Target, a glutaredoxin from Bacillaceae: MEVIVFSAKSCGFCHQQSEFLKRNGVEFIEKDVMADKTVFQEFQSLGGTGTPFTIVKRDGAIASKITGFNKDKLVQDLGIEELNG

Starting nanobody, numbered sequentially along the chain: QVQLVESGGALVQPGGSLRLSCAASGFAVSRAGPRWYRQAPGKEREWVAGMLAGDGGTSYEDSVKGRFTISRDDARNTVYLQMNSLKPEDTAVYYCNVALEPNYWGQGTQVTVSS

The predicted pose of the binder on its target:
């Protein structure tokens, strides 16, 4: 499972999501959409409209696209166990 | 239903300015990730500028950065491209598009920069 998070430095929900994923032991690659126009174009071509935007890949294929900091969908799609807040 | 209608293209002299409009219906532009493309004669359609939903963060193709500004008016559900310091190389049909509905393309609006 590969997790890619498109984010921006000024994005408060991006920081909240990053802390949520770290607390739950989820590894992810973070891509700053504002730092690199190529990343911005990739983000929009995948259907990204705002940040955070999370892509979950399984076996090299996109299994999930999650718009915004959506805890319920992150728990469901990443298989997060309810261990803490 | 989704609709995007571009307007504001014109013939302008080099160094001139022009503002393109993209009227949207069927969705809120504030949530859609608006973007502008252009297609010059004999060339492929190329990305020009894009905008994030919500906070309005923007990104630009290198050749237009500092000259073009993407913006939106949420009350009119309209996206704009302000084009300053226009060059002959900017001559193209300009299209708006949204990341949320990437398959919708209108007929575009023609911008011609010539003396």
């Amino acid at each position: 499972m590969e997790v890619i998070v498109f984010s921006a430095k000024s994005c408060g929900f991006c920081h909240q999501q990053s802390e949520f994923l770290k607390r739950n032991g989820v590894e992810f690659i973070e891509k700053d959409v504002m730092a690199d126009k190529t990343v911005f174009q990739e983000f929009q071509s995948l259907g990204g409209t705002g940040t955070p935007f999370t892509i979950v890949k399984r076996d090299g294929a996109i299994a999930s696209k999650i718009t915004g900091f959506n805890k319920d969908k992150l728990v469901q799609d990443l298989g997060i166990e309810e261990l803490n807040g | 239903q989704v609709q995007l209608v571009e307007s504001g293209g014109a013939l302008v002299q080099p160094g001139g300015s022009l503002r393109l409009s993209c009227a949207a219906s069927g969705f809120a532009v504030s949530r859609a990730g608006p973007r502008w493309y252009r297609q010059a004669p004999g060339k492929e359609r190329e990305w020009v500028a894009g905008m994030l939903a919500g906070d309005g963060g923007t990104s630009y193709e290198d050749s237009v950065k500092g000259r073009f500004t993407i913006s939106r008016d949420d009350a009119r559900n309209t996206v704009y491209l302000q084009m300053n310091s226009l060059k002959p190389e900017d001559t193209a049909v300009y299209y708006c598009n949204v990341a949320l509905e990437p398959n919708y393309w209108g007929q575009g609006t023609q911008v011609t920069v010539s003396s």

Every structure and binding outcome described here was predicted by computation, with nothing measured in the laboratory.

## Step 1: Leu52

Substituting binder leucine 52 to methionine, in CDR2, was predicted to be beneficial. Leu52 had packed against a hydrophobic patch formed by the target's Val33, Met34, Phe40 and Phe43, and methionine kept all of these partners. Elsewhere, binder Arg35 gained a hydrogen bond to target Ser45, and binder Ala99 came to rest against target Gly47. The flexible, unbranched methionine may have fitted the patch in a way that let the other loops settle closer. This design became the template.

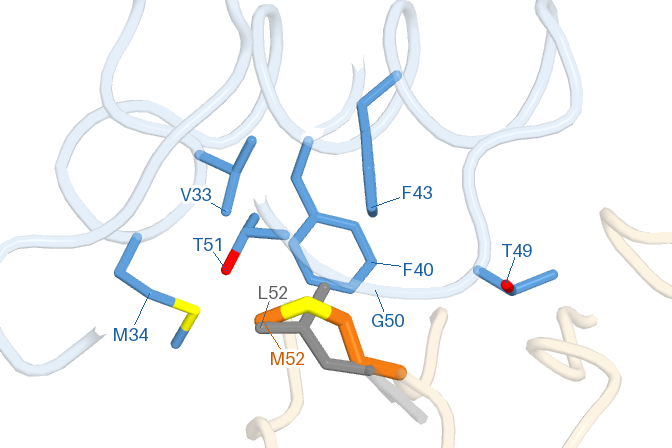
Leucine 52 to methionine beside target Val33, Met34, Phe40 and Phe43, with the old side chain in gray, the new one in orange and target residues in blue. In every panel, a dashed line is a polar contact in that particular model; the text counts only contacts that most of the models share.

## Step 2: Ser59

Changing serine 59 to aspartate in CDR2 made a far poorer predicted binder. The serine had lain against target Phe40, whereas the variant had no reliable pose. A carboxylate is costly to strip of water and gains little from an aromatic ring, which may explain the result. The template was kept.

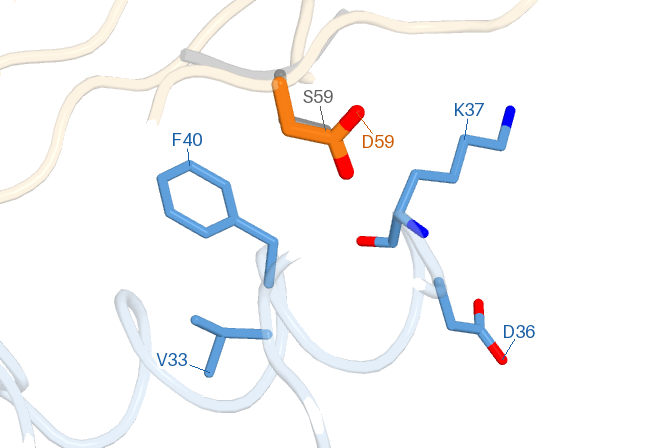
Serine 59 to aspartate, near target Val33, Asp36, Lys37 and Phe40.

## Step 3: Arg31 and Ala32

Two CDR1 substitutions, arginine 31 to lysine and alanine 32 to valine, were together inferior by the score. Both positions only grazed target Thr49, before and after. Binder Met52 picked up Thr49 but left target Met34, and binder Arg35 lost its hydrogen bond to target Ser45. The pair seemed to act indirectly, by shifting how the loops sat, and neither substitution could be blamed alone. Both were dropped.

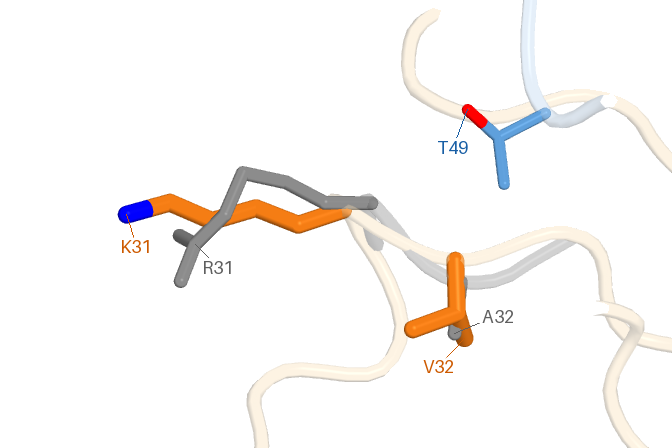
Arginine 31 to lysine and alanine 32 to valine, with target Thr49.

## Step 4: Gly57

Glycine 57 to valine, in CDR2, was predicted to be strongly deleterious. The glycine had been at the fringe of target Met34 and Phe40. Valine packed against Met34, but binder Met52 lost that same contact. So modest an exchange did not account for the size of the penalty, and the loop may have needed a backbone shape that glycine allows and a β-branched residue resists. Gly57 stayed.

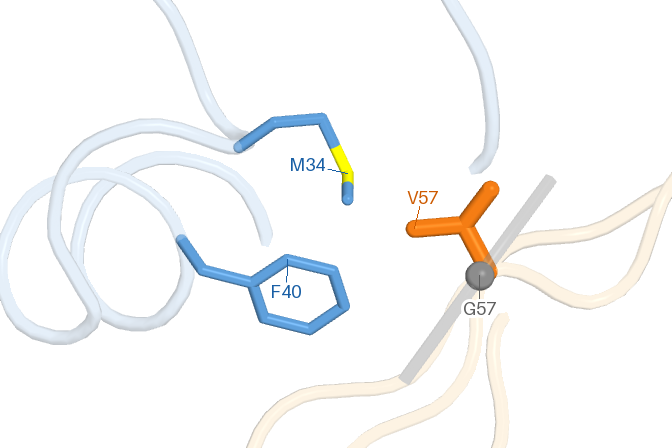
Glycine 57 to valine, beside target Met34 and Phe40.

## Step 5: Pro34

With proline 34 changed to leucine in CDR1, the design was a poorer predicted binder. The proline's backbone had hydrogen-bonded to Gln44 on the target's helix, which leucine hardly reached. Binder Gly33 lost its own backbone bond to Gln44, while the contacts of binder Arg35 with target Ser45 and binder Met52 with target Met34 also disappeared. The rigid proline ring probably held this stretch of backbone in position for bonding. The template was unchanged.

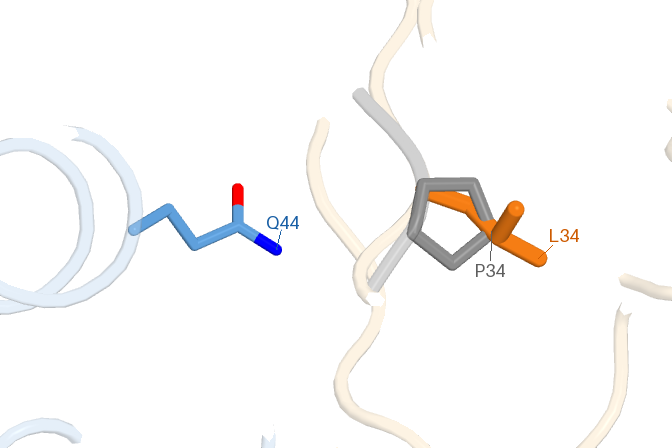
Proline 34 to leucine, with target Gln44.

## Step 6: Ala32

The substitution of alanine 32 to leucine was expected to hurt binding. Either side chain made only glancing contact with target Thr49, and nothing changed elsewhere, so the contacts offered no explanation. As with the valine in step 3, extra bulk at this CDR1 position added no packing of its own. Alanine was retained.

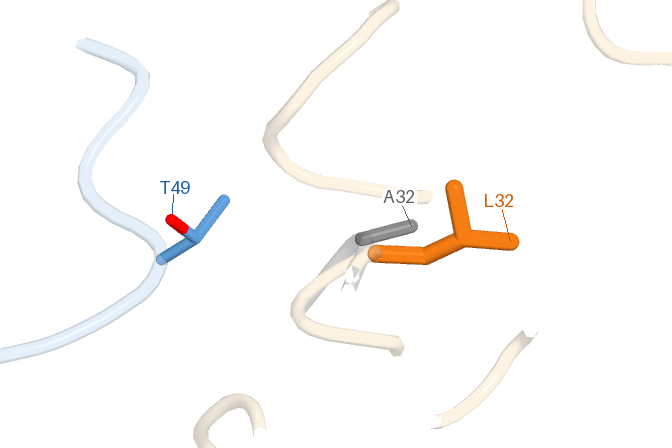
Alanine 32 to leucine, with target Thr49.

## Step 7: Ala32 and Pro102

Combining alanine 32 to leucine with proline 102 to tyrosine, in CDR3, gave a design far inferior by the score. Leu32 again just brushed target Thr49. Pro102 had lightly touched target Gln44 and Ser45, but tyrosine found no stable partner, and the bond from binder Arg35 to Ser45 was lost. Since Leu32 alone had cost less, the change at 102 probably deepened the penalty, perhaps by loosening CDR3. Neither substitution was kept.

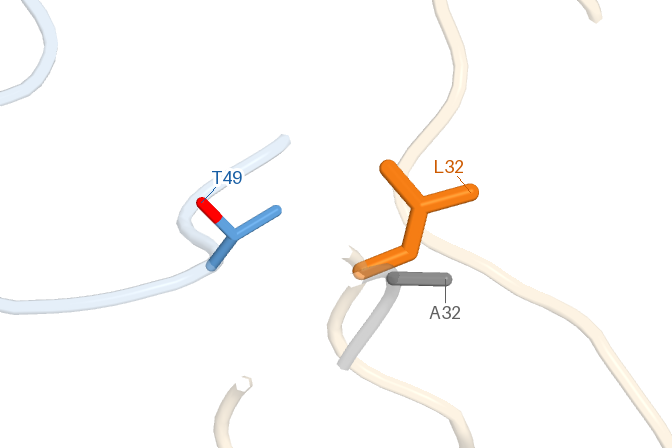
Alanine 32 to leucine, one of this step's two substitutions, with target Thr49.

## Step 8: Gly33

Replacing CDR1's glycine 33 with methionine was expected to hurt binding severely. Gly33 had made a backbone hydrogen bond to target Gln44, and the variant could not be placed on the target with confidence. Where a backbone approaches so closely, there was probably no room for a long side chain. The template stood.

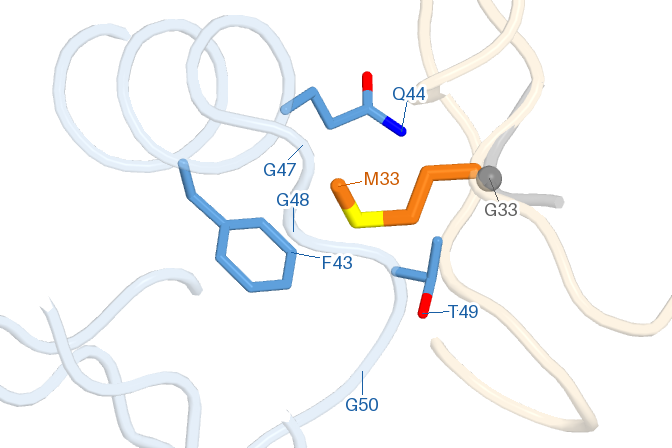
Glycine 33 to methionine, laid onto the template's pose near target Phe43, Gln44 and the loop from Gly47 to Gly50.

## Step 9: Arg35 and Met52

Arginine 35 to glycine in CDR1, paired with methionine 52 to glutamine in CDR2, produced a much poorer predicted binder. Arg35 had packed on target Gln44 and bonded to Ser45, while Met52 had covered the hydrophobic patch. No dependable pose remained. Removing the arginine side chain and putting a polar amide against nonpolar residues were both plausible causes, and this step could not separate them. Both were discarded.

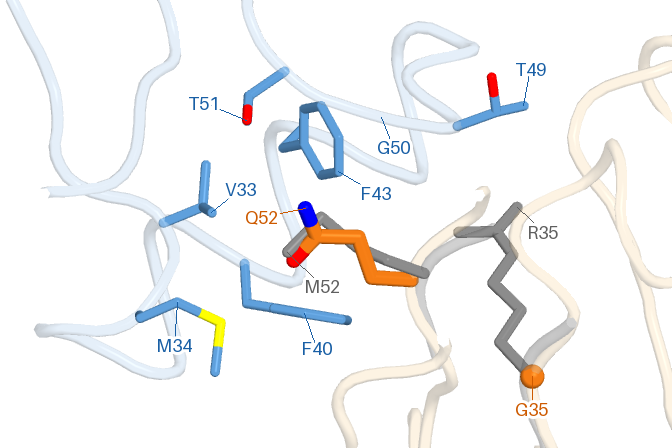
Methionine 52 to glutamine and arginine 35 to glycine, laid onto the template's pose with target residues including Val33, Met34, Phe40 and Phe43.

## Step 10: Arg31

Arginine 31 to asparagine was predicted to be neutral. Like the arginine, asparagine barely reached target Thr49, so neither length nor positive charge seemed important at this edge of CDR1. That made Val32 the likelier source of the penalty in step 3, although neither substitution from that step was tested alone. The template kept Arg31.

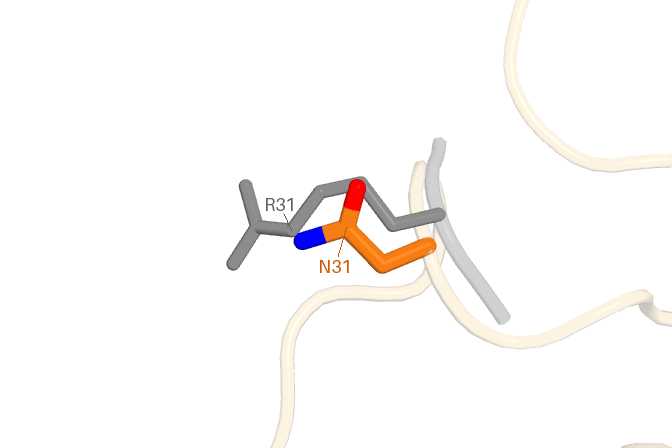
Arginine 31 to asparagine, with no target residue close enough to be drawn.

## Step 11: Pro102

Proline 102 to alanine proved inferior by the score. The proline's light contact with target Gln44 and Ser45 was gone, and binder Ala99 no longer packed on target Gln44 or Gly47. With both a small and a large replacement now disfavored, the likely role of Pro102 was to shape CDR3 and position its neighbors. It remained in the template.

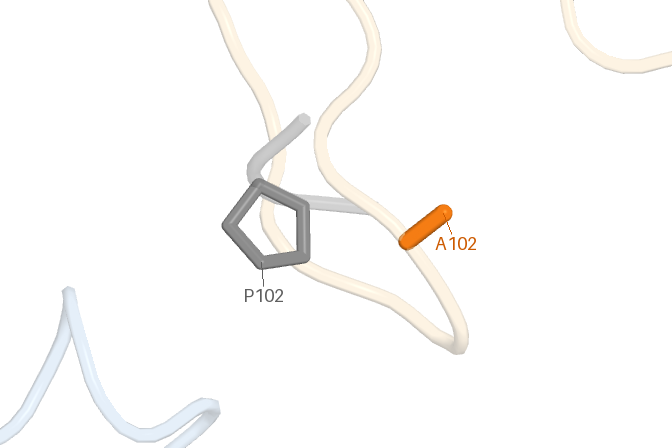
Proline 102 to alanine, with the old binder laid onto the new pose and no target residue close enough to be drawn.

## Step 12: Gly50 and Ala99

The binder's glycine 50 to lysine in CDR2 and alanine 99 to glutamate in CDR3 were jointly predicted to be highly deleterious. Gly50 had sat just within reach of target Phe40 and Gln44, and Ala99 had packed on target Gln44 and Gly47. The variant yielded no trustworthy pose. Either long, charged side chain could have crowded a space previously occupied by a very small residue. The pair was not carried forward.

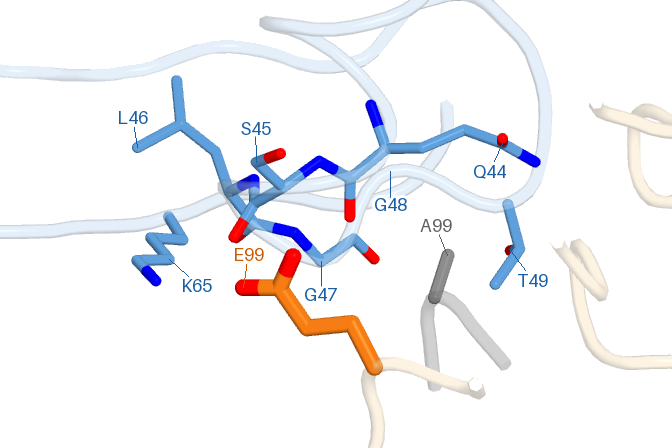
Alanine 99 to glutamate, one of this step's two substitutions, laid onto the template's pose near target Gln44 through Thr49 and Lys65.

## Step 13: Leu100

Changing leucine 100 to threonine in CDR3 left the score essentially level. Leucine had packed against target Thr49, and the shorter threonine only skimmed it. That packing apparently contributed little, a reminder that a visible contact need not be an important one. Leu100 stayed in place.

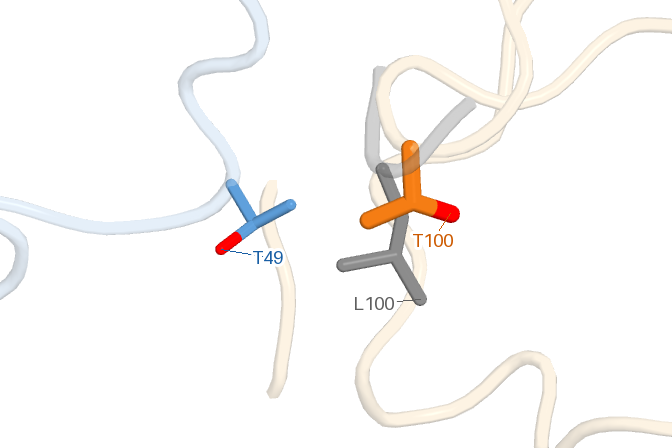
Leucine 100 to threonine, with target Thr49.

## Step 14: Gly50

On its own, binder glycine 50 to alanine was expected to hurt binding greatly. The glycine had only slight contact with target Phe40 and Gln44, yet one added methyl group left the complex without a convincing pose. The position seemed to need glycine, either for space beside the helix or for its backbone freedom. Lys50 might therefore have been enough to cause the result in step 12. The template was retained.

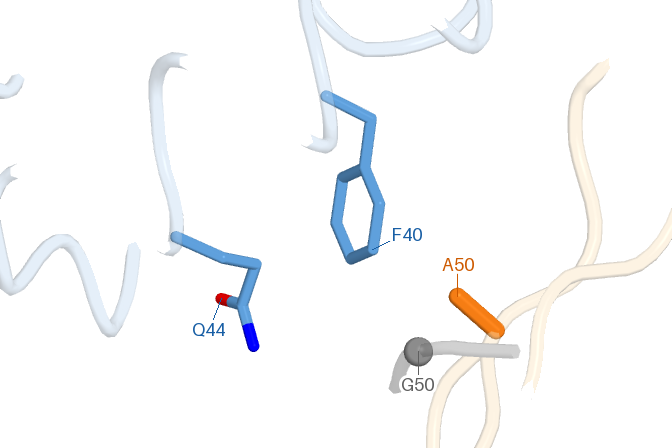
Binder glycine 50 to alanine, facing target Phe40 and Gln44.

## Step 15: Ala53 and Gly56

Alanine 53 to glutamine and glycine 56 to glutamate, both in CDR2, gave a design superior by the score. Ala53 had packed on target Thr49 and formed a backbone-to-backbone hydrogen bond with it. Glutamine preserved both interactions, added another hydrogen bond to Thr49 and extended the packing to target Gly50. Gly56 had scarcely touched target Met34, whereas glutamate hydrogen-bonded to the backbone of target Thr51.

Long polar side chains plausibly suited this target loop because it offered accessible backbone and hydroxyl groups. Binder Met52 lost its contact with Met34, evidently an affordable loss. The credit could not be divided between the substitutions, and both entered the new template.

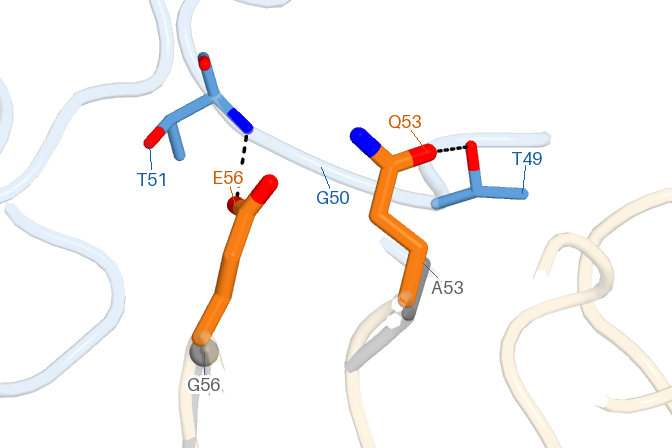
Alanine 53 to glutamine and glycine 56 to glutamate, along target Thr49, Gly50 and Thr51.

## Step 16: Ser59 and Ala99

Serine 59 to glutamine in CDR2, together with alanine 99 to threonine in CDR3, was predicted to be deleterious. Gln59 kept the serine's contact with target Phe40, added packing on Lys37 and hydrogen-bonded to the backbone of target Val33 and Met34. Thr99 kept target Gln44 and Gly47 and also reached Gly48. However, binder Gly33 lost its backbone bond to Gln44, as in step 5. The larger side chains may have gained their contacts by displacing a more valuable one, though which was responsible remained unknown. Neither was adopted.

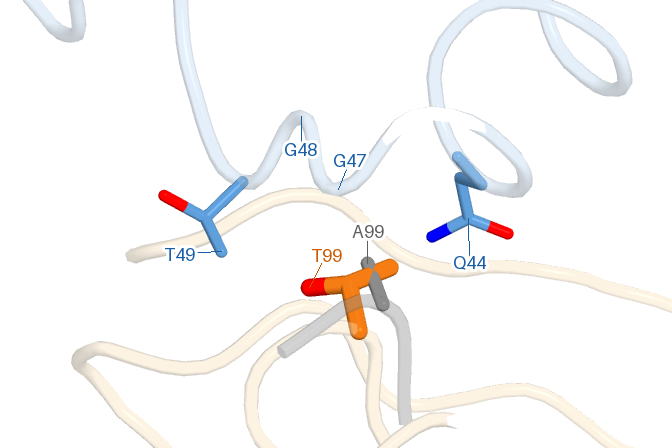
Alanine 99 to threonine, one of this step's two substitutions, with target Gln44, Gly47, Gly48 and Thr49.

## The final design

The best design was the template from step 15, carrying leucine 52 to methionine, alanine 53 to glutamine and glycine 56 to glutamate. It was a far better predicted binder than the starting nanobody, although its modelled interface was only moderately confident.

Final sequence: QVQLVESGGALVQPGGSLRLSCAASGFAVSRAGPRWYRQAPGKEREWVAGMMQGDEGTSYEDSVKGRFTISRDDARNTVYLQMNSLKPEDTAVYYCNVALEPNYWGQGTQVTVSS

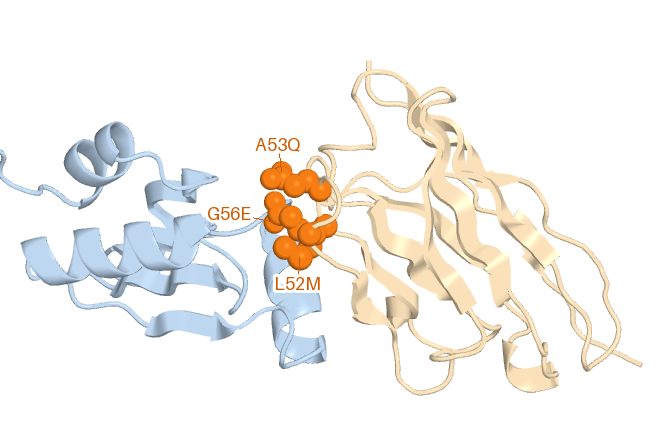
The whole final complex, with the target in pale blue, the binder in pale orange and the side chains that differ from the start as orange spheres.

## What the target favored

The predictions favored a binder that gripped the target's helix and the loop following it. Target Gln44 was the hub, hydrogen-bonding to the backbone of binder Gly33, Pro34 and Met51 and packing against binder Arg35 and Ala99, with Arg35 also bonding to target Ser45. In the framework, binder Trp47 lay on target Lys37, Phe40 and Gln41, and binder Asp62 formed a salt bridge with Lys37, though neither position was varied.

The patch around target Val33, Phe40 and Phe43 favored a flexible hydrophobic side chain at binder position 52, with methionine ahead of leucine. The target loop from Thr49 to Thr51 favored long hydrogen-bonding side chains, supplied by binder Gln53 and Glu56 as a pair.

Elsewhere on the binder, the predictions favored keeping glycine at 33, 50 and 57, proline at 34 and 102, and the small residues at 32, 59 and 99, although 99 was only changed in combination. Positions 31 and 100 each tolerated a smaller polar residue without gain. The changes to avoid were added bulk close to the helix, a negative charge against target Phe40, and new contacts that came at the expense of the backbone bonds to target Gln44.